Editing a nanobody against an AMP-binding protein from Mycobacterium montefiorense

The surface this nanobody covered on the Mycobacterium montefiorense AMP-binding protein was a largely hydrophobic patch of helix, strand and loop, dotted with charged side chains. All structures and binding effects here were computed, and none was measured.

Target sequence: RELDEASNRLAQLLVGRGVGAGQCVALVMPRSIEAITAIVGILKSGAAYVPIAPAVPDTRLEFVLTDAAPVAAITTTGLAERLTGLAGRDLWVIDVEDPAITTQPTT

Starting nanobody: QVQLQESGGGLVQAGGSLRLSCAASGSIFIIYGMDWDRQAPGKQRELVATIGKRGRTYYADSVKGRFTISRDNAKNTVYLQMNSLKPEDTAVYYCNAWAMGLFDDPVDYWGQGTQVTVSS

Backbone model:
Amino acid sequence: RELDEASNRLAQLLVGRGVGAGQCVALVMPRSIEAITAIVGILKSGAAYVPIAPAVPDTRLEFVLTDAAPVAAITTTGLAERLTGLAGRDLWVIDVEDPAITTQPTT
Amino acid sequence: QVQLQESGGGLVQAGGSLRLSCAASGSIFIIYGMDWDRQAPGKQRELVATIGKRGRTYYADSVKGRFTISRDNAKNTVYLQMNSLKPEDTAVYYCNAWAMGLFDDPVDYWGQGTQVTVSS
């Protein structure tokens, strides 16, 4: 169904860039079907997810990103710039609202 | 729910040392990080030190090199070793445990505080 296809697309994007077992992916999203889809996609890639509530202060967000050292963060357009500014160069920030994400293979 | 109990405060001469303890009980699985904060009379509460789930630490500039935060997972206890104490370290010290939450605002739990008084 739609959730299964969307999460497969995300999982394939993650796996294609080397995300998998032993790694974690941060989830910085408000409650939504897109957030559930992202969780399932991370799990399908073999990685664990680290949930981070969008409302956390920048200092706490930066601390968690450094402590957990996720290889990627899945987020929304309004939050993506915040994450990029806090994490520096090494964090792959994935905006699930970016049309480019929806063109990934479903299989 | 998470319950926090601080101990180890007291009166000490400048240059002395104290070790604070914060024992956590309850639903401790949800905690990502633990902080020590302090509040001097008439001042706002300030962050002193943080320890994360994977062991990363943070220290305020005013205490770097003098204070050490550590954790004993077997006892669910976080410590603040305070060396080379100064009168300006005088404050009530609070333990804070925080969870990230999945979608909701982060949840913070606080102890009642323990007084540290450094005389010169």

Numbering runs sequentially along each chain, without an antibody scheme. In the starting model, the binder's CDR1 and CDR2 met the target helix bearing Phe63, Val64 and Asp67, while CDR3 stretched from target Arg60 across the loop around Ala53. Each design was built on the baseline, meaning the best design so far, and compared with it. Edits always refer to the binder.

1. With glycine 33 to serine in CDR1 and arginine 56 to glycine in CDR2, predicted binding stayed put. Binder Arg56 had lain against target Phe63, Thr66 and Asp67, whereas both new residues only grazed the helix. Binder Tyr32 also lost contacts, but binder Arg54 gained a salt bridge to target Asp67, perhaps compensating.

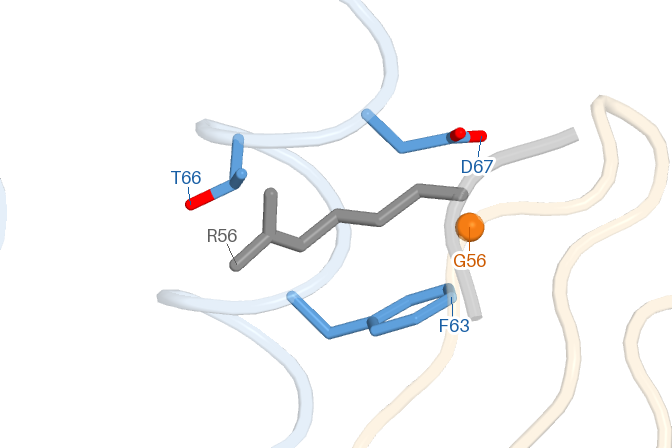
Arginine 56 to glycine near target Phe63, Thr66 and Asp67, with the old side chain gray, the new one orange and target residues blue. Here and below, any dashes link polar atoms that lie close in one sampled model; only those that persist from model to model count as bonds in the text.

2. Through arginine 54 to lysine in CDR2 and aspartate 105 to asparagine in CDR3, predicted affinity held steady. Lysine gave up target Ala68 but kept the backbone hydrogen bond to target Asp67, which needs no particular side chain. Binder position 105 remained peripheral.

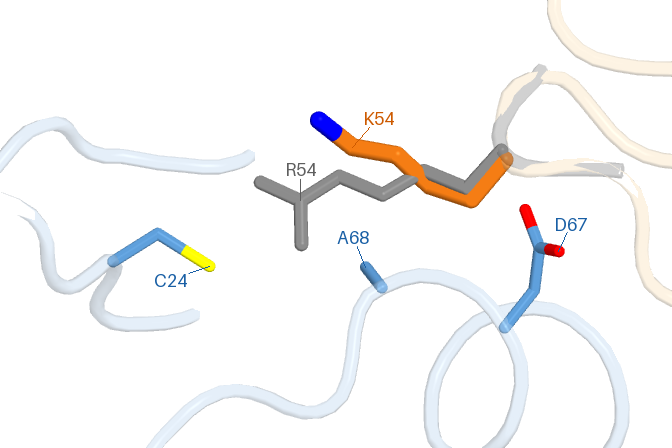
Arginine 54 to lysine beside target Asp67 and Ala68.

3. The design with threonine 50 to tyrosine in CDR2 and aspartate 108 to glycine in CDR3 was predicted to perform far worse than the baseline. No reliable complex emerged. The threonine had rested on target Phe63 and the aspartate had paired with target Arg60, so crowding, the lost salt bridge or both could have been responsible.

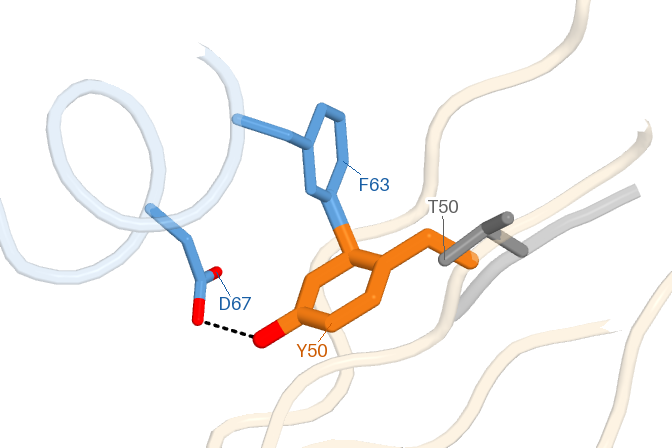
Threonine 50 to tyrosine near target Phe63 and Asp67.

4. In silico, tyrosine 32 to alanine with glycine 55 to alanine lowered affinity. The pose became uncertain. The tyrosine had covered target Val64 and hydrogen-bonded to target Asp67 and the Ala68 backbone, beyond alanine's reach. The glycine's backbone had also bonded to target Asp67, and a methyl group may have strained that turn.

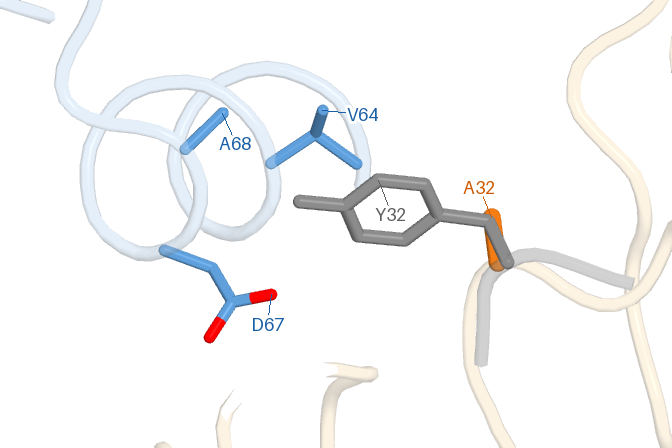
Tyrosine 32 to alanine near target Val64, Asp67 and Ala68.

5. Carrying glycine 52 to aspartate in CDR2 and phenylalanine 103 to tyrosine in CDR3, the binder was predicted to bind far worse. It could not be placed confidently. The glycine had sat near target Phe63 and Asp67, where an acid might be crowded and repelled. The phenylalanine had nestled against target Pro30, Arg31, Ala35 and Ile36, possibly a poor home for a hydroxyl.

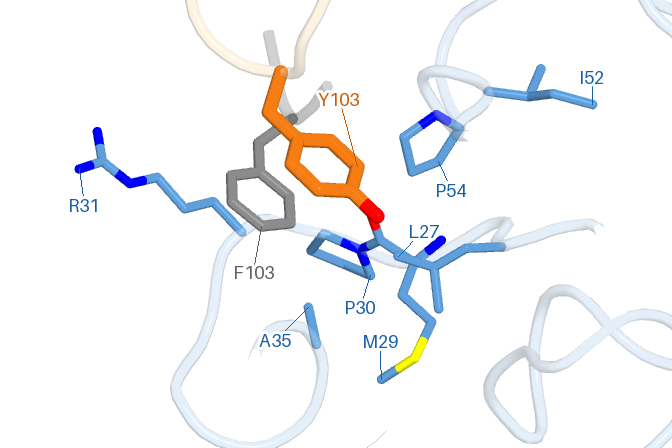
Phenylalanine 103 to tyrosine among target Pro30, Arg31 and Ala35.

6. Glycine 101 to asparagine and aspartate 105 to tyrosine: modelled binding held level with the baseline. Both CDR3 positions only skimmed the target loop around Ala53, before and after. Binder Tyr58 left target Phe63 at no evident cost.

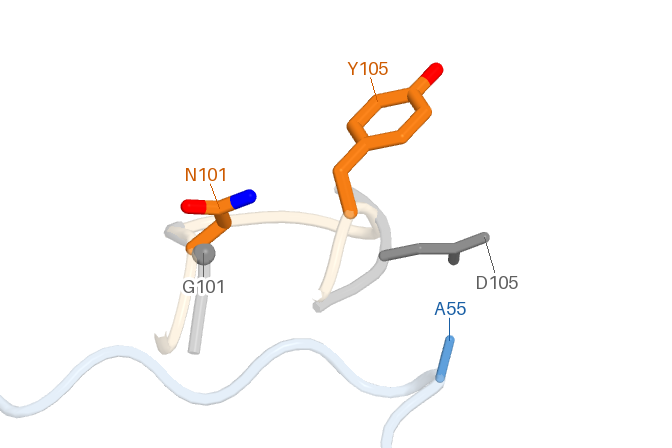
Glycine 101 to asparagine and aspartate 105 to tyrosine, with target Ala55.

7. With arginine 54 to isoleucine and aspartate 104 to serine, predicted binding stayed about the same. Isoleucine retained the packing and backbone bond to target Asp67, suggesting that a positive charge was dispensable here. Binder position 104 made only glancing contact either way.

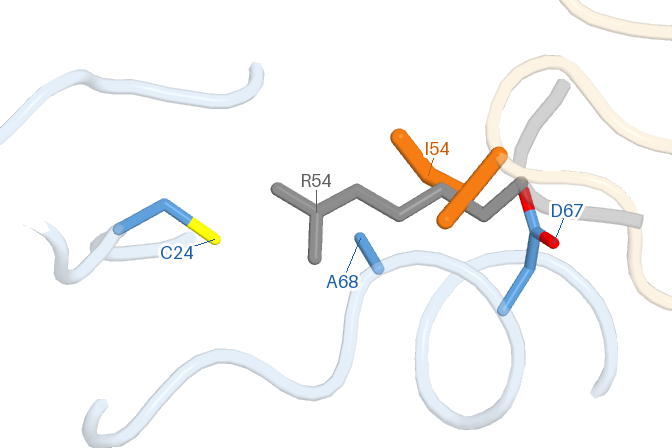
Arginine 54 to isoleucine beside target Asp67 and Ala68.

8. Through glycine 52 to arginine and proline 106 to valine, computed affinity fell sharply. There was no dependable pose. The CDR3 proline had packed against target Ala55 and Val56. Since both an acid and a base at binder position 52 had now accompanied large losses, lack of room was a plausible cause, though neither was tried alone.

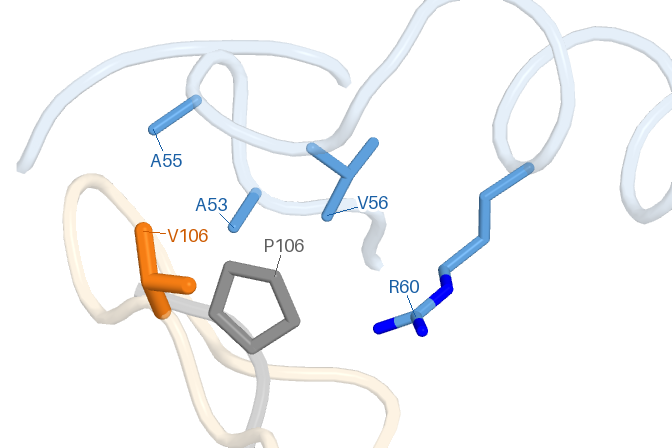
Proline 106 to valine near target Ala55, Val56 and Arg60.

9. The tryptophan 98 to alanine and aspartate 105 to serine design fared far worse than the baseline in prediction. Its placement was unreliable. The CDR3 tryptophan had spanned target Arg60, Phe63 and Val64. Binder position 105 had tolerated other replacements, so losing that broad ring was the likelier cause.

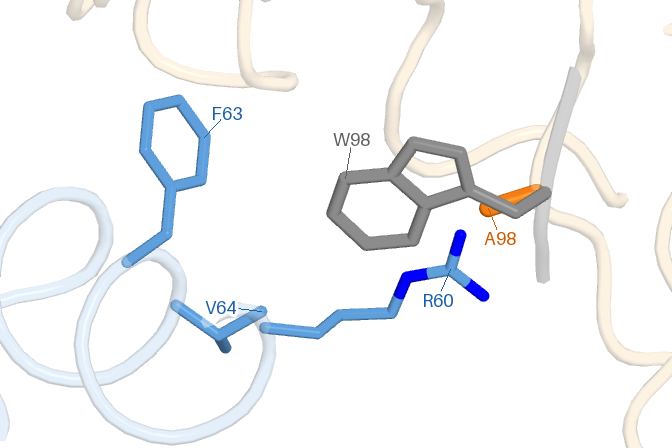
Tryptophan 98 to alanine, laid onto the earlier pose, with target Arg60, Phe63 and Val64.

10. In silico, aspartate 104 to phenylalanine with proline 106 to glutamine left affinity about unchanged. The new ring merely brushed target Ala53, glutamine found no lasting partner, and binder Phe103 lost much of its packing. The contacts did not explain why this cost so little.

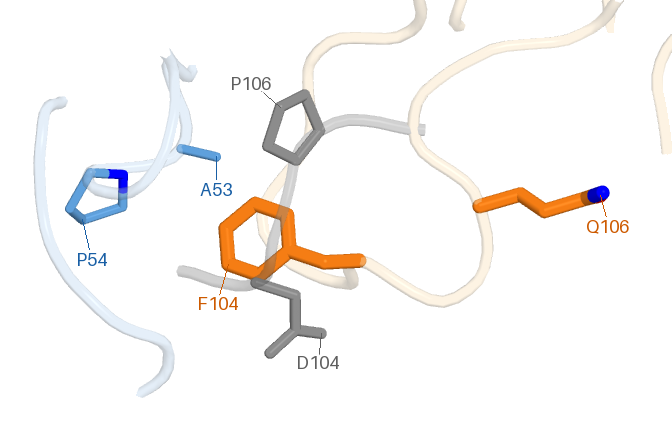
Aspartate 104 to phenylalanine and proline 106 to glutamine near target Ala53 and Pro54, with the old binder laid onto the new pose.

11. Carrying tyrosine 32 to arginine and isoleucine 51 to phenylalanine, the binder was expected to bind like the baseline. Arginine replaced the tyrosine's packing and hydrogen bonds with light contact around target Val64 and Asp67, while binder position 51 stayed marginal to target Phe63. Nothing visible made up for the loss.

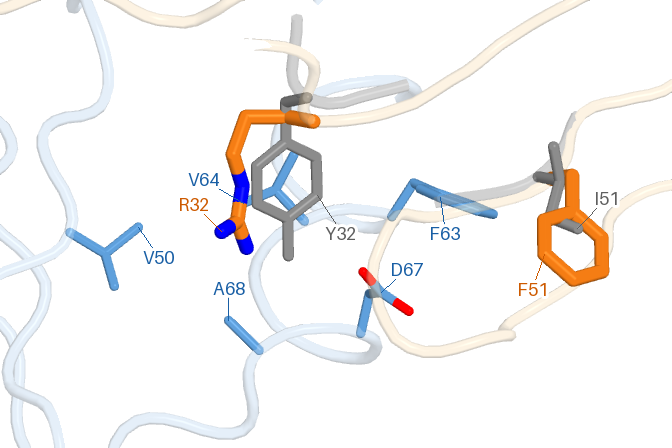
Tyrosine 32 to arginine and isoleucine 51 to phenylalanine near target Phe63, Val64 and Asp67.

12. Tyrosine 32 to glycine and glycine 52 to asparagine: predicted binding deteriorated greatly. No convincing pose was found. The pair removed the ring lying over target Val64 and again put a side chain near target Phe63 and Asp67, this time a neutral one, which fitted the idea of crowding.

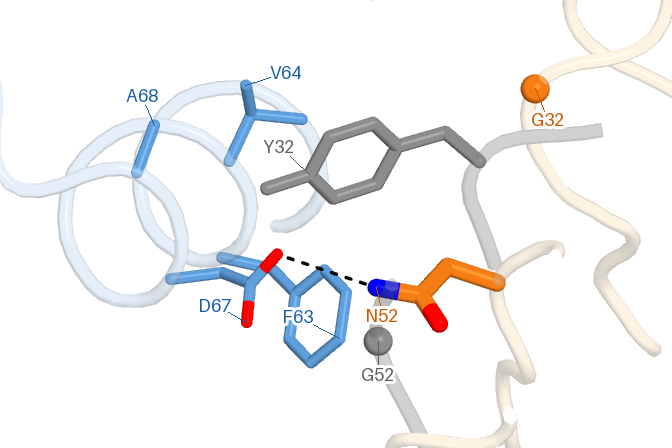
Tyrosine 32 to glycine and glycine 52 to asparagine near target Phe63, Val64 and Asp67.

13. With arginine 54 to phenylalanine and methionine 100 to leucine, predicted binding went up, and this became the baseline. Phenylalanine packed against target Asp67 and Ala68, keeping the backbone bond to Asp67. In CDR3, leucine retained target Ile52, Val64 and the backbone bond to Ala53, but lost Val56 and Arg60. With no contacts added, the gain had no clear explanation and could have come from either edit.

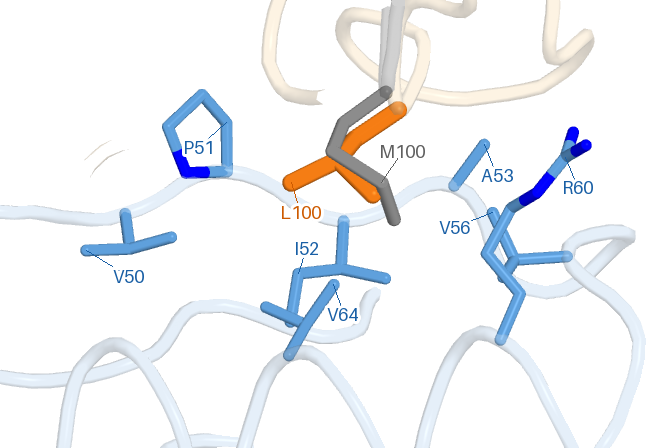
Methionine 100 to leucine among target Ile52, Ala53, Val56 and Val64.

14. Through lysine 53 to histidine in CDR2 and proline 106 to methionine, modelled affinity fell. Histidine preserved the backbone bond to target Asp67, methionine still met target Ala55 and Val56, and binder Asp105 even gained a salt bridge to target Arg31. These contacts did not account for the drop.

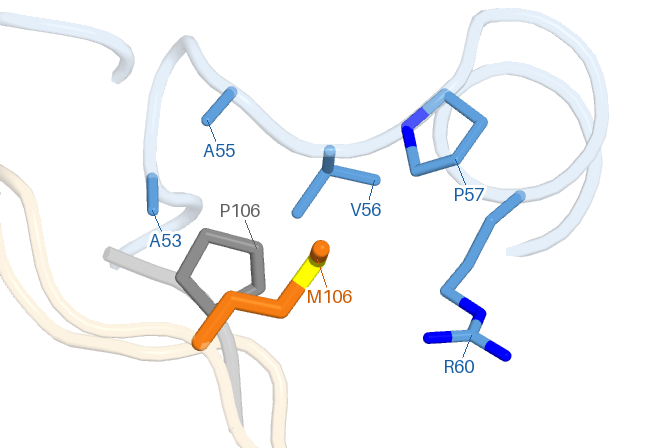
Proline 106 to methionine near target Ala55, Val56 and Arg60.

15. The tyrosine 32 to arginine and lysine 53 to phenylalanine design was predicted to perform worse than the baseline. Arginine only grazed target Asp67, while phenylalanine kept the backbone bond to it. The same arginine had been tolerated in design 11, so the edit at 53 or the changed baseline may have mattered.

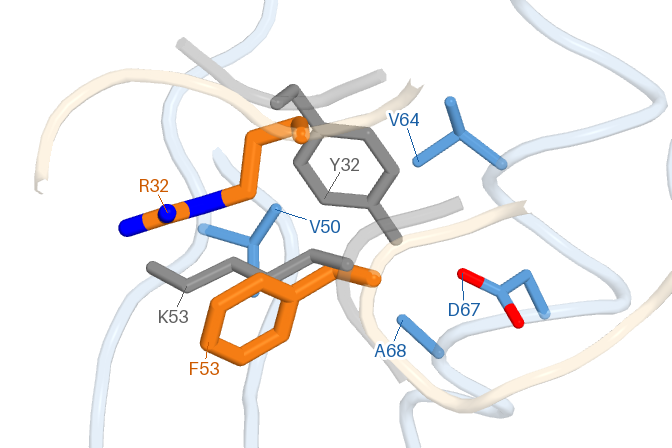
Tyrosine 32 to arginine and lysine 53 to phenylalanine near target Val64, Asp67 and Ala68.

16. In silico, tyrosine 32 to phenylalanine with proline 106 to leucine lowered affinity greatly. The ring still packed but, lacking a hydroxyl, could not hydrogen-bond to target Asp67. The new leucine added target Ala53, while binder Leu100 slipped off target Ile52. Each position had tolerated another replacement, so neither could be blamed alone.

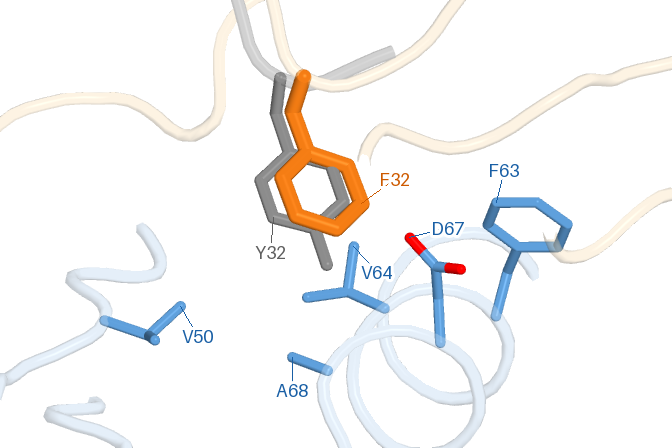
Tyrosine 32 to phenylalanine near target Val64 and Asp67.

17. Carrying tyrosine 32 to isoleucine and proline 106 to tyrosine, the binder was predicted to bind worse. Isoleucine held target Val64 but not Asp67. The new tyrosine reached target Ala53, Val56 and Arg60, and may have displaced binder Leu100, which lost target Val64 and its backbone bond to Ala53.

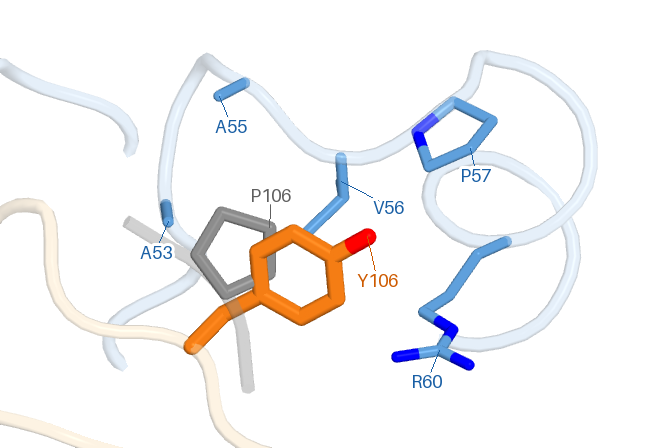
Proline 106 to tyrosine near target Ala53, Val56 and Arg60.

18. Leucine 100 to tryptophan and phenylalanine 103 to leucine: predicted binding improved, making this the baseline. Tryptophan traded the backbone bond to target Ala53 for a hydrogen bond to the target Pro51 backbone, and lay against target Ile52, Ala53 and Val56. The smaller Leu103 kept target Arg31 and Ala35, and binder Phe54 gained target Val50. A large ring with a hydrogen-bond donor plausibly suited this hydrophobic loop, although the edits were not separated.

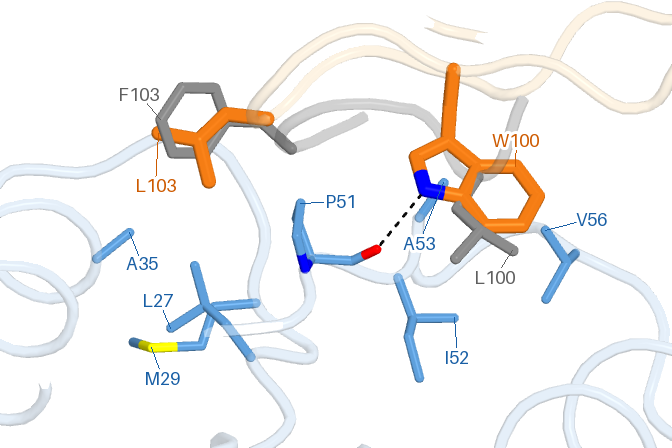
Leucine 100 to tryptophan and phenylalanine 103 to leucine among target Ala35, Pro51, Ile52 and Val56.

19. With phenylalanine 54 to arginine and tryptophan 100 to methionine, predicted binding went down steeply. Both edits restored starting residues. Arginine regained its bond to the target Ala68 backbone but lost target Val50, and methionine packed only against target Pro51. The lost hydrophobic coverage probably outweighed the added polar contacts.

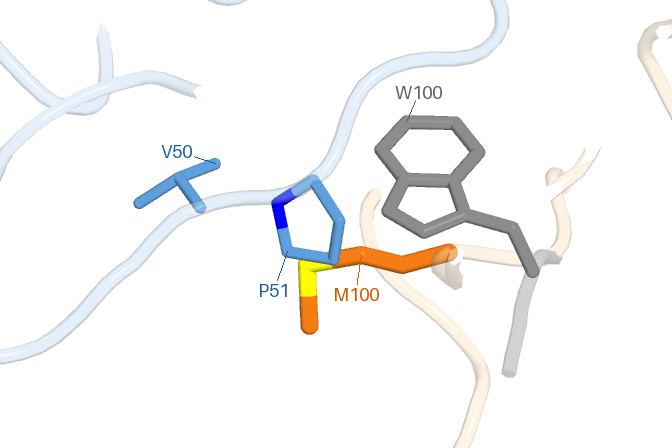
Tryptophan 100 to methionine near target Val50 and Pro51, with the old binder laid onto the new pose.

Design 18 was the best overall, with a confidently modelled interface and far better predicted binding than the start. It carried arginine 54 to phenylalanine, methionine 100 to tryptophan (by way of leucine) and phenylalanine 103 to leucine.

Final nanobody: QVQLQESGGGLVQAGGSLRLSCAASGSIFIIYGMDWDRQAPGKQRELVATIGKFGRTYYADSVKGRFTISRDNAKNTVYLQMNSLKPEDTAVYYCNAWAWGLLDDPVDYWGQGTQVTVSS

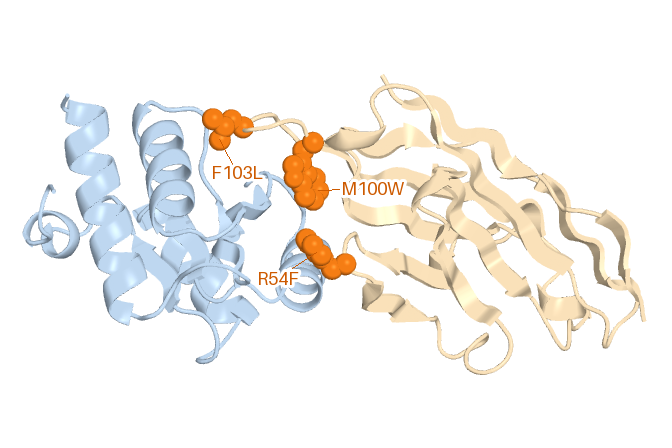
The final complex, with the target pale blue, the binder pale orange and side chains that differ from the start as orange spheres.

For this target, the predictions favored aromatic coverage: binder Trp98 over target Arg60, Phe63 and Val64, Trp100 on the target loop from Pro51 to Val56, and Phe54 by target Val50 and Ala68. Binder Leu102, Leu103 and Pro106 extended that hydrophobic face. Target Asp67 was best served by backbone hydrogen bonds from binder residues 53 to 56 and by the Tyr32 hydroxyl, while binder Asp108 and Asp104 paired with target Arg60 and Arg31. Binder positions 101, 104 and 105 nonetheless tolerated change.

Because edits came in pairs, the warnings are inferences. The predictions argued against any of the side chains tried at binder position 52, against shrinking Trp98, and against combining bulk at 50 with loss of the acid at 108. Replacing binder Tyr32 or Pro106 was occasionally tolerated but never accompanied a predicted gain.